Student: A methionine on the N-terminal strand of this IPExxxVDY family protein from Bacteroidota faces a 63-residue minibinder.
The target is MSNTIKMNLPESFDFTLIAIITSEPIYRLGWLLNQSLKIDLKEDRPLQIYHAKRKIVQEFDHFRQLGTHDQPEVNLIQNRSLNGHFTEEQKQVDFWLKFEPRKEGASTLVEKIKSIQNISLAFEANPGSLKSKDRFIFSLGEEV
The starting binder is DEEKRKELNFLVRKARRRVYLIARAYGIKGGTVELTYDEDNPEEFFRRFVRNFREFIERYLRQ

Structure prediction before any mutation:
Amino acid sequence: MSNTIKMNLPESFDFTLIAIITSEPIYRLGWLLNQSLKIDLKEDRPLQIYHAKRKIVQEFDHFRQLGTHDQPEVNLIQNRSLNGHFTEEQKQVDFWLKFEPRKEGASTLVEKIKSIQNISLAFEANPGSLKSKDRFIFSLGEEV
Amino acid sequence: DEEKRKELNFLVRKARRRVYLIARAYGIKGGTVELTYDEDNPEEFFRRFVRNFREFIERYLRQ
């Protein structure tokens, strides 16, 4: 039986996005998040994001839990790079934590993250309010 | 069954992301894309669909 799904361009992808402000380096934060949230972030190659206006490739340190049909894809992204920020409109954010598909109970996630030692601030961001929202949609080495 | 539905949902999400990335790379700002698949063999249909979508966009740009 043949089935059809309509997709509108631009696409709206449903994911949870949490901003984190901390002085912890990414490898330490990744470990702390794994313990607190019961997830499995592992170091991955930096995200390489092309910036069309500047005609440069920006690299952002990155930890990832691989998505499967049984678990969400989780990405921890360092906001600052050598040549710019992942989100220029939110330079004060140190790390972005993204869950795909959207995770129910994001306020509970935020409360767990806020209770981790040395985290100054954590909050859920609305991806639709970010000028950089499309930069959060990427593919890492598992393309068809 | 429940496992097949979970696998299908995961495959659909991946296909939608790939179609979006292709469209963005070619500067497509609007429109509707229809993803067609067979429930019995969705992975193969999604792979073919992504390839055909890239070819469709290439023809669109030639106009």
How do they meet?

Tutor: That methionine, Met7, lies on a target strand that pairs with the binder's strand, while the binder's first helix reaches across neighboring target loops. All structures and binding changes here are computed, not measured. Each round alters the incumbent, the best binder so far.

Student: Does binding get worse or better with p.Arg18Thr and p.Val19Phe?

Tutor: Most likely neither, so the incumbent stays. In the first helix, Phe19 reaches the target's Leu9 as well as Met7, while Thr18 gives up the target's Glu143 and Val144. Gain and loss may cancel.

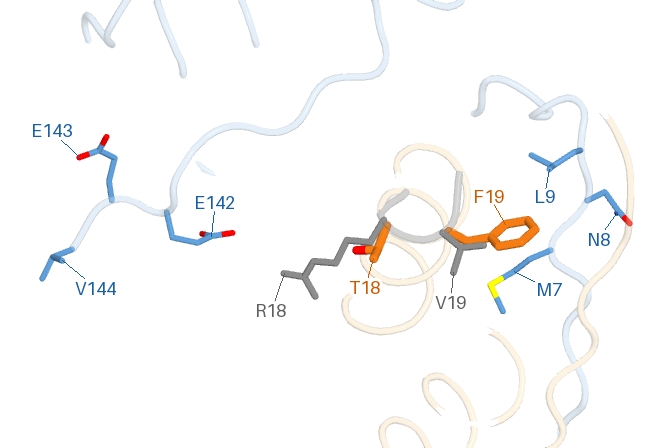
p.Val19Phe and p.Arg18Thr near target Met7, Leu9, Glu143 and Val144, with old side chains gray, new ones orange and target residues blue. Each close-up shows one of several predicted models, with close polar atoms joined by dashes; the text counts only contacts that most of the models share.

Student: Consider p.Phe10Trp, p.Ile28Val and p.Glu39Gln. Do they raise, lower or preserve binding?

Tutor: They lower predicted binding and are dropped. Trp10 covers the same target stretch as phenylalanine, Gly67 to His69. In the binder's loops, Val28 loses a faint touch on target Leu9, and Gln39 loses a hydrogen bond to target Asn3.

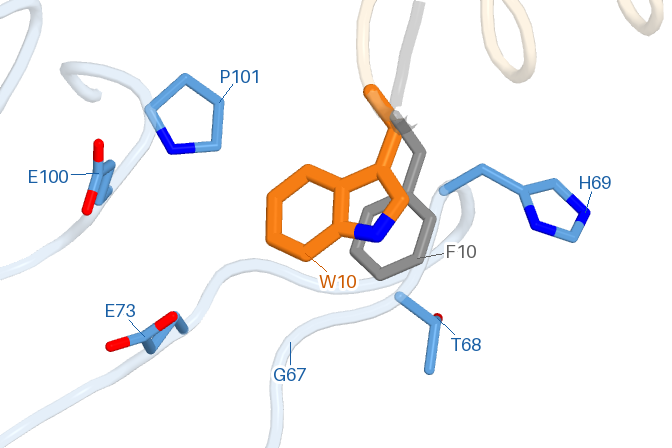
p.Phe10Trp beside target Gly67, Thr68 and His69.

Student: What happens with p.Glu3Asp and p.Val12Ile?

Tutor: Predicted binding stays put, as does the incumbent. The shorter Asp3 withdraws from the like charge of target Asp70, and Ile12 rests against target Ile5 just as valine does.

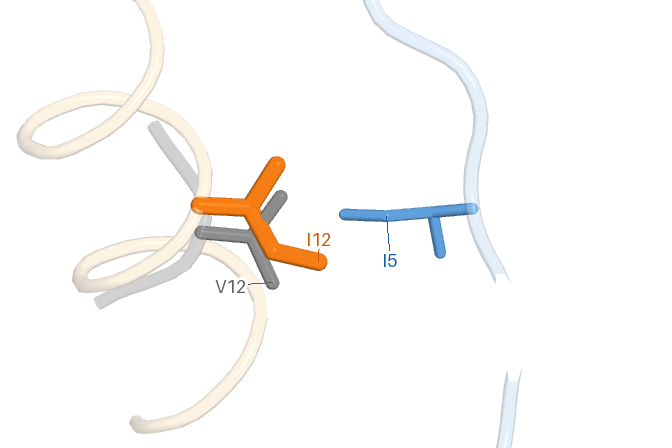
p.Val12Ile beside target Ile5.

Student: Is binding worse or better with p.Lys6Asn, p.Arg13Lys and p.Val19Leu?

Tutor: Far worse, most likely, so none is kept. The original helix residues touch the target at His69, at Glu100 and Pro101, and at Met7, respectively. The variant cannot be placed reliably, so contacts cannot identify the cause.

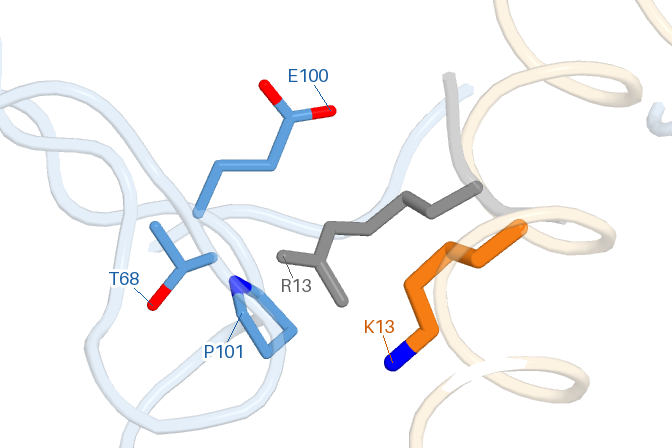
p.Arg13Lys near target Glu100 and Pro101.

Student: Consider p.Ile28Met, p.Leu35Arg and p.Glu39Asp. What do they do to binding?

Tutor: They lower it sharply in the prediction, leaving no dependable arrangement, and are discarded. The binder's Leu35 pairs with target Ile5 and lies against Met7. A charge in that greasy spot may be costly, though this round doesn't isolate it.

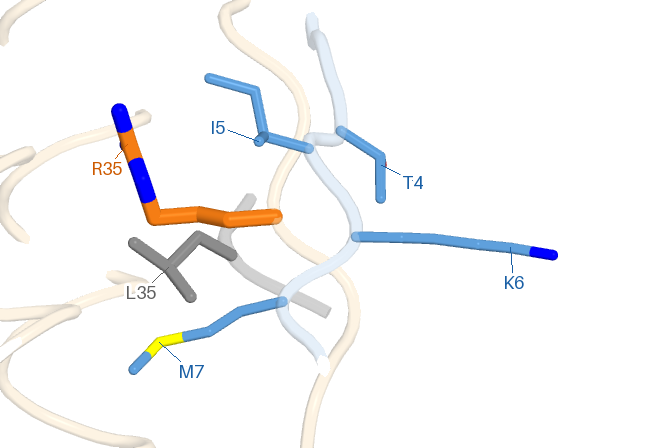
p.Leu35Arg laid onto the incumbent's pose, near target Ile5 and Met7.

Student: Suppose p.Glu7Arg, p.Val19Leu and p.Leu35Phe go in. What happens?

Tutor: Modelled binding holds level, and the incumbent remains. Arg7 still meets target His69, Leu19 shifts from target Met7 to Leu9, and Phe35 keeps its backbone bond while adding packing against target Ile5. Leucine at 19 alone therefore seems an unlikely cause of the fourth round's collapse.

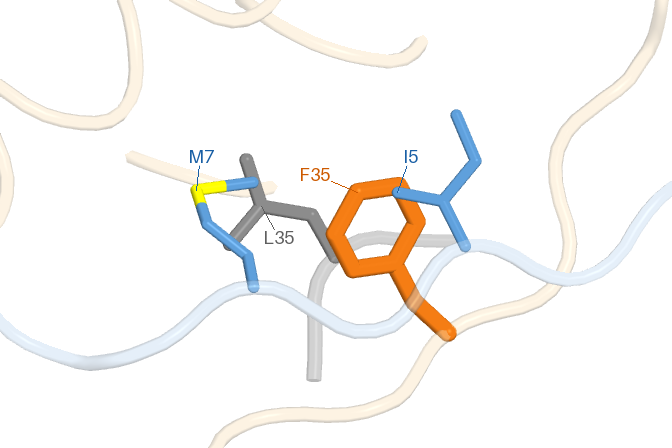
p.Leu35Phe beside target Ile5 and Met7.

Student: Worse or better with p.Leu21Asn, p.Lys29Glu and p.Leu35Phe?

Tutor: Far worse, most likely, with no trustworthy placement, so the incumbent stands. Phe35 is tolerated in the previous round, which points toward the others. Polar asparagine may poorly replace Leu21 against target Ile137, Phe138 and Ser139, whereas Lys29 only grazes target Leu9 and Pro10.

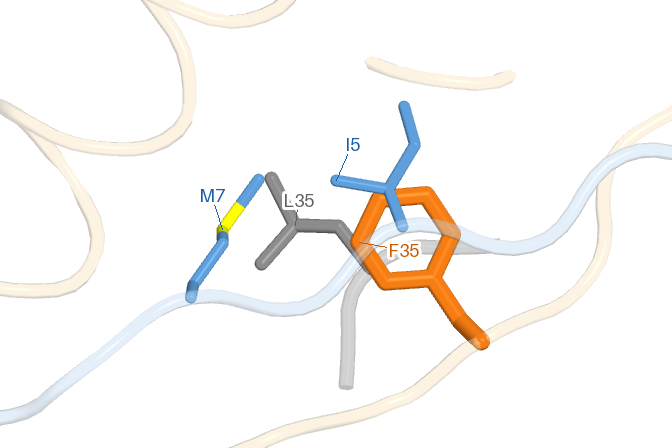
p.Leu35Phe with target Ile5 and Met7.

Student: Consider p.Arg17Lys. Does it raise, lower or preserve binding?

Tutor: It raises predicted binding, giving a new incumbent. On the target, Lys17 keeps the Phe13 contact and Glu100 salt bridge, loses the Glu73 bridge, and hydrogen-bonds to the Phe138 backbone, despite the like charge of Lys98 nearby. The binder's Arg13 also gains bonds to target Glu100 and the Asp14 backbone, although Tyr20 loses its bond to target Asp134. Lysine's smaller head may let the two basic residues share Glu100.

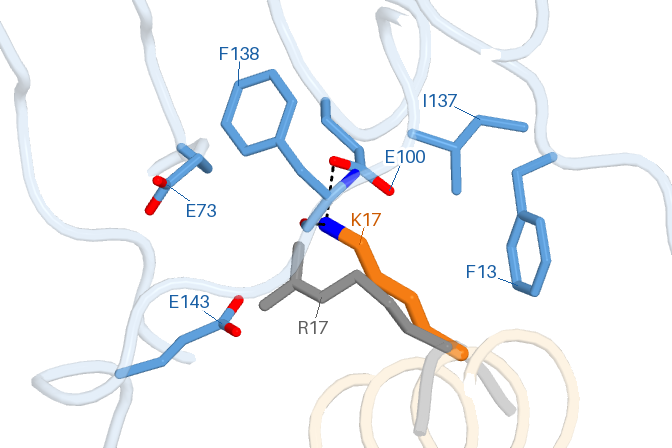
p.Arg17Lys among target Phe13, Glu73, Glu100 and Phe138.

Student: What follows from p.Thr32Val, p.Val33Leu and p.Leu61Gly?

Tutor: Expected binding decreases, so they are dropped. On the binder's strand, Val32 lacks the hydroxyl for bonding to target Asn8, and Leu33 stays paired but leaves target Leu9. Position 61 has no lasting target contact, though glycine could loosen the second helix.

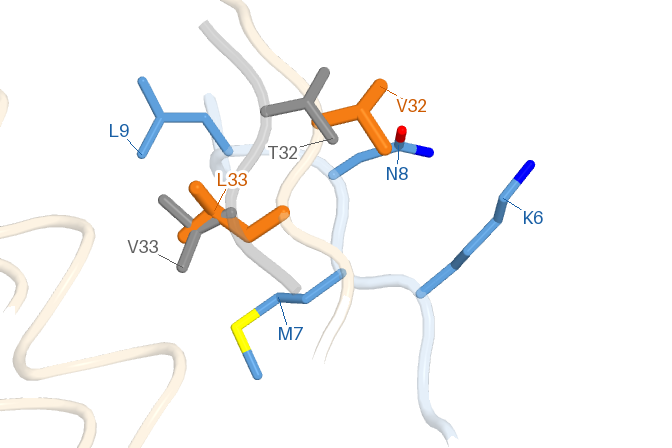
p.Val33Leu and p.Thr32Val along target Lys6 to Leu9.

Student: Is it worse or better with just p.Ile28Val and p.Glu39Gln?

Tutor: Worse, most likely, and neither is kept. Val28 again falls short of target Leu9, while Gln39 loses a backbone bond to target Met1 and only brushes Asn3. The pair is unfavorable even without Trp10.

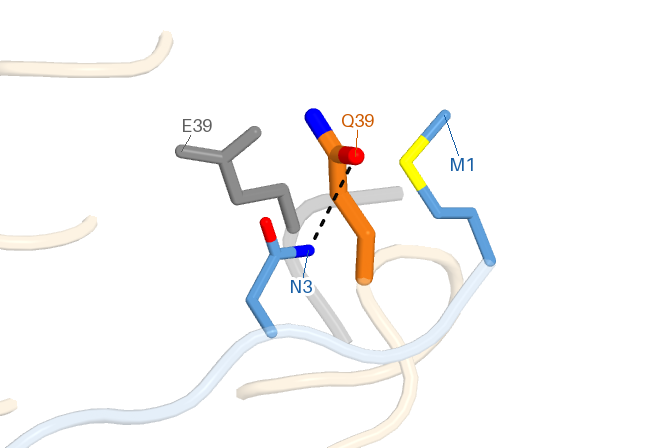
p.Glu39Gln near target Met1 and Asn3.

Student: Consider p.Glu7Arg, p.Val19Met and p.Val50Lys. Which way does binding go?

Tutor: Up, by prediction, and all three join the incumbent. Met19 spans target Met7 and Leu9, Arg7 eases off target His69, and position 50 still makes no stable contact. Flexible methionine plausibly suits that hydrophobic patch, but Phe19 reaches both residues in a round with no gain, and no single replacement can take the credit.

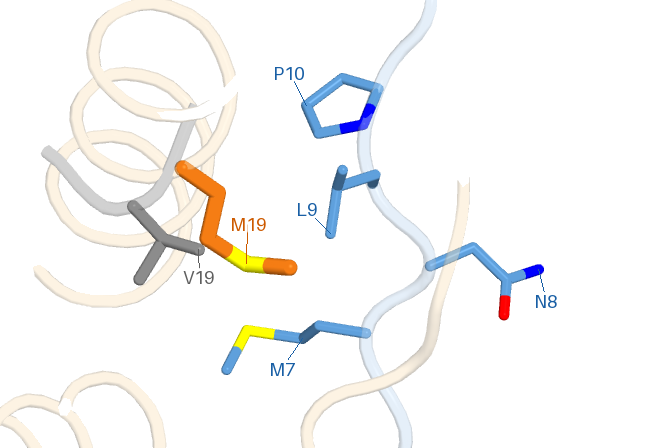
p.Val19Met beside target Met7, Leu9 and Pro10.

Student: What happens on introducing p.Arg18Lys and p.Gly31Arg?

Tutor: Computed binding decreases, so both are rejected. Lys18 gains only a faint touch on target Glu143. Arg31 keeps the backbone bond to target Leu9 and adds packing there, but the binder's Ala23 and Ala15 lose target Leu9 and Met7, respectively. A bulky residue in this loop may displace the helix.

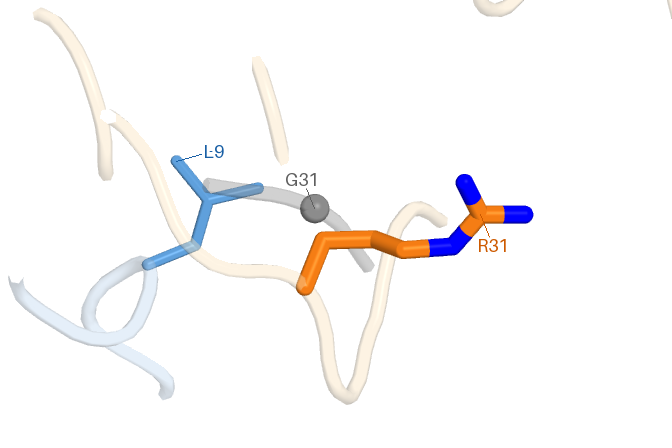
p.Gly31Arg beside target Leu9.

Student: Does binding get worse or better with p.Met19Arg, p.Val33Leu and p.Leu35Phe?

Tutor: Worse, most likely, so the incumbent holds. Both strand replacements keep their backbone pairing, and Arg19 adds hydrogen bonds to the target backbone at Met7 and Asn8. However, the binder's Arg13 and Arg16 lose bonds to the target backbone, and a charge beside target Met7 and Leu9 may cost more than it earns.

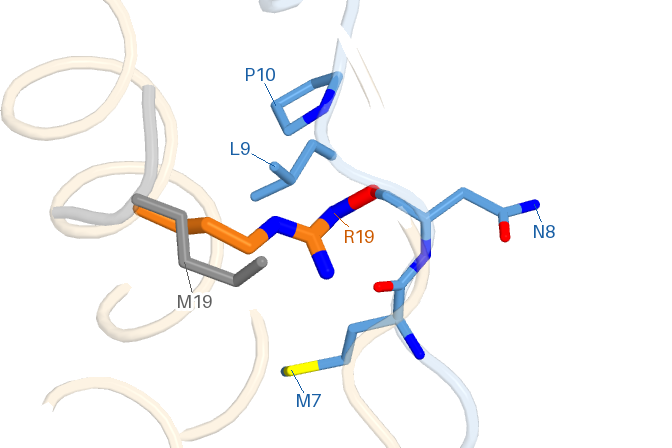
p.Met19Arg along target Met7 to Pro10.

Student: Consider p.Tyr20Lys and p.Tyr37Ser. Do they raise, lower or preserve binding?

Tutor: They greatly lower predicted binding, yield no convincing complex, and are discarded. In the incumbent, Tyr20 lies against target Pro10 through Phe13 and Ile137 and again bonds to Asp134, while Tyr37 covers target Asn3 and Ile5. Neither lysine nor serine offers a ring's broad surface, so either loss could matter.

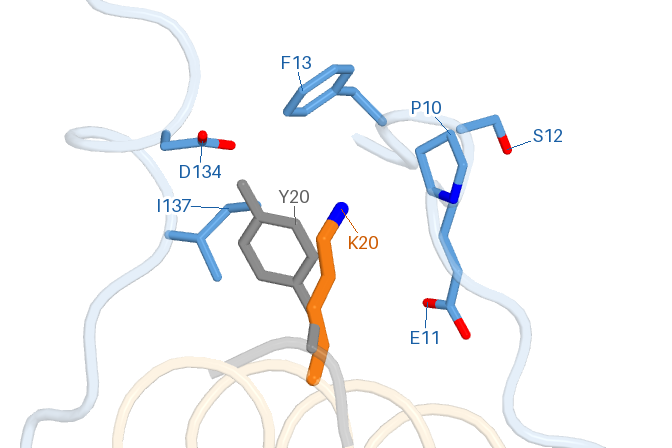
p.Tyr20Lys among target Pro10, Phe13, Asp134 and Ile137.

Student: Suppose p.Arg7Ala, p.Ala15Ile and p.Thr32Tyr go in. What happens?

Tutor: Modelled binding decreases steeply, and none carries forward. Ala7 still skims target His69, and Ile15 reaches target Val144 as well as Met7. Tyr32 loses the hydrogen bond to target Asn8, and the binder's Glu34 leaves target Thr4 and Lys6. Crowding is possible, but these changes hardly explain so large a drop.

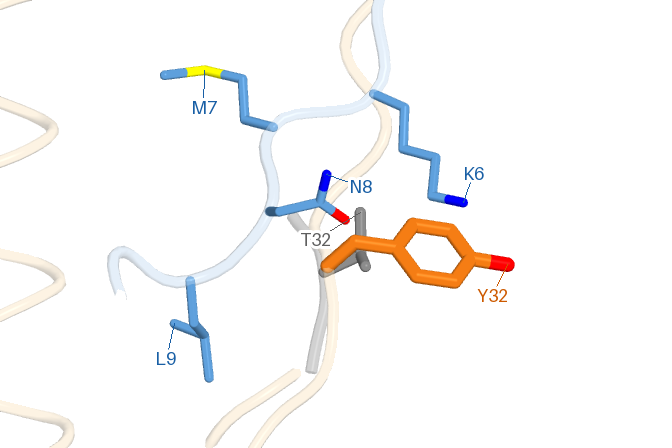
p.Thr32Tyr beside target Lys6 and Asn8.

Student: Worse or better with p.Gly30Ser and p.Leu35Val?

Tutor: Better, most likely, and both are kept. Ser30, like glycine, only grazes target Leu9. Val35 keeps its backbone bond to target Ile5 but gives up packing there, while the binder's Leu8 gains it and Tyr37 adds a hydrogen bond to target Asn3. Valine's preference for strands may help, though the two replacements aren't separated.

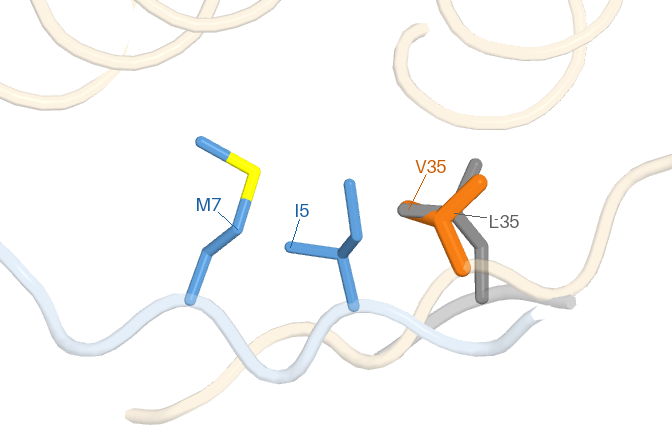
p.Leu35Val beside target Ile5 and Met7.

Student: Which design is best overall?

Tutor: The one carrying p.Glu7Arg, p.Arg17Lys, p.Val19Met, p.Gly30Ser, p.Leu35Val and p.Val50Lys. It is predicted to bind far better than the start, with a confidently modelled interface.
Its sequence is DEEKRKRLNFLVRKARKRMYLIARAYGIKSGTVEVTYDEDNPEEFFRRFKRNFREFIERYLRQ

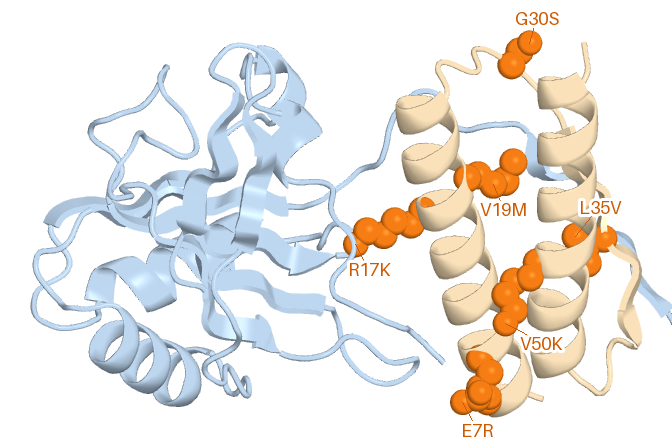
The final complex, with the target pale blue, the binder pale orange and side chains that differ from the start as orange spheres.

Student: So what does this target want from a binder?

Tutor: The predictions favor backbone pairing from binder positions 31, 33, 35, 37 and 39 along the target's N-terminal stretch, with Gly31, a hydrogen-bonding Thr32 and a hydrophobic residue at 35. On the helix, they favor Lys17 alongside Arg13 at target Glu100, a nonpolar side chain such as Met19 over target Met7 and Leu9, and aromatic Tyr20 and hydrophobic Leu21 against target Ile137.

They disfavor variants that put charge at 19 or 35, add bulk at 15 or 31 to 33, make 21 polar, remove the rings at 20 and 37, or replace Ile28 and Glu39 together. Only Lys17 is tested alone, so the other preferences are inferred from grouped replacements.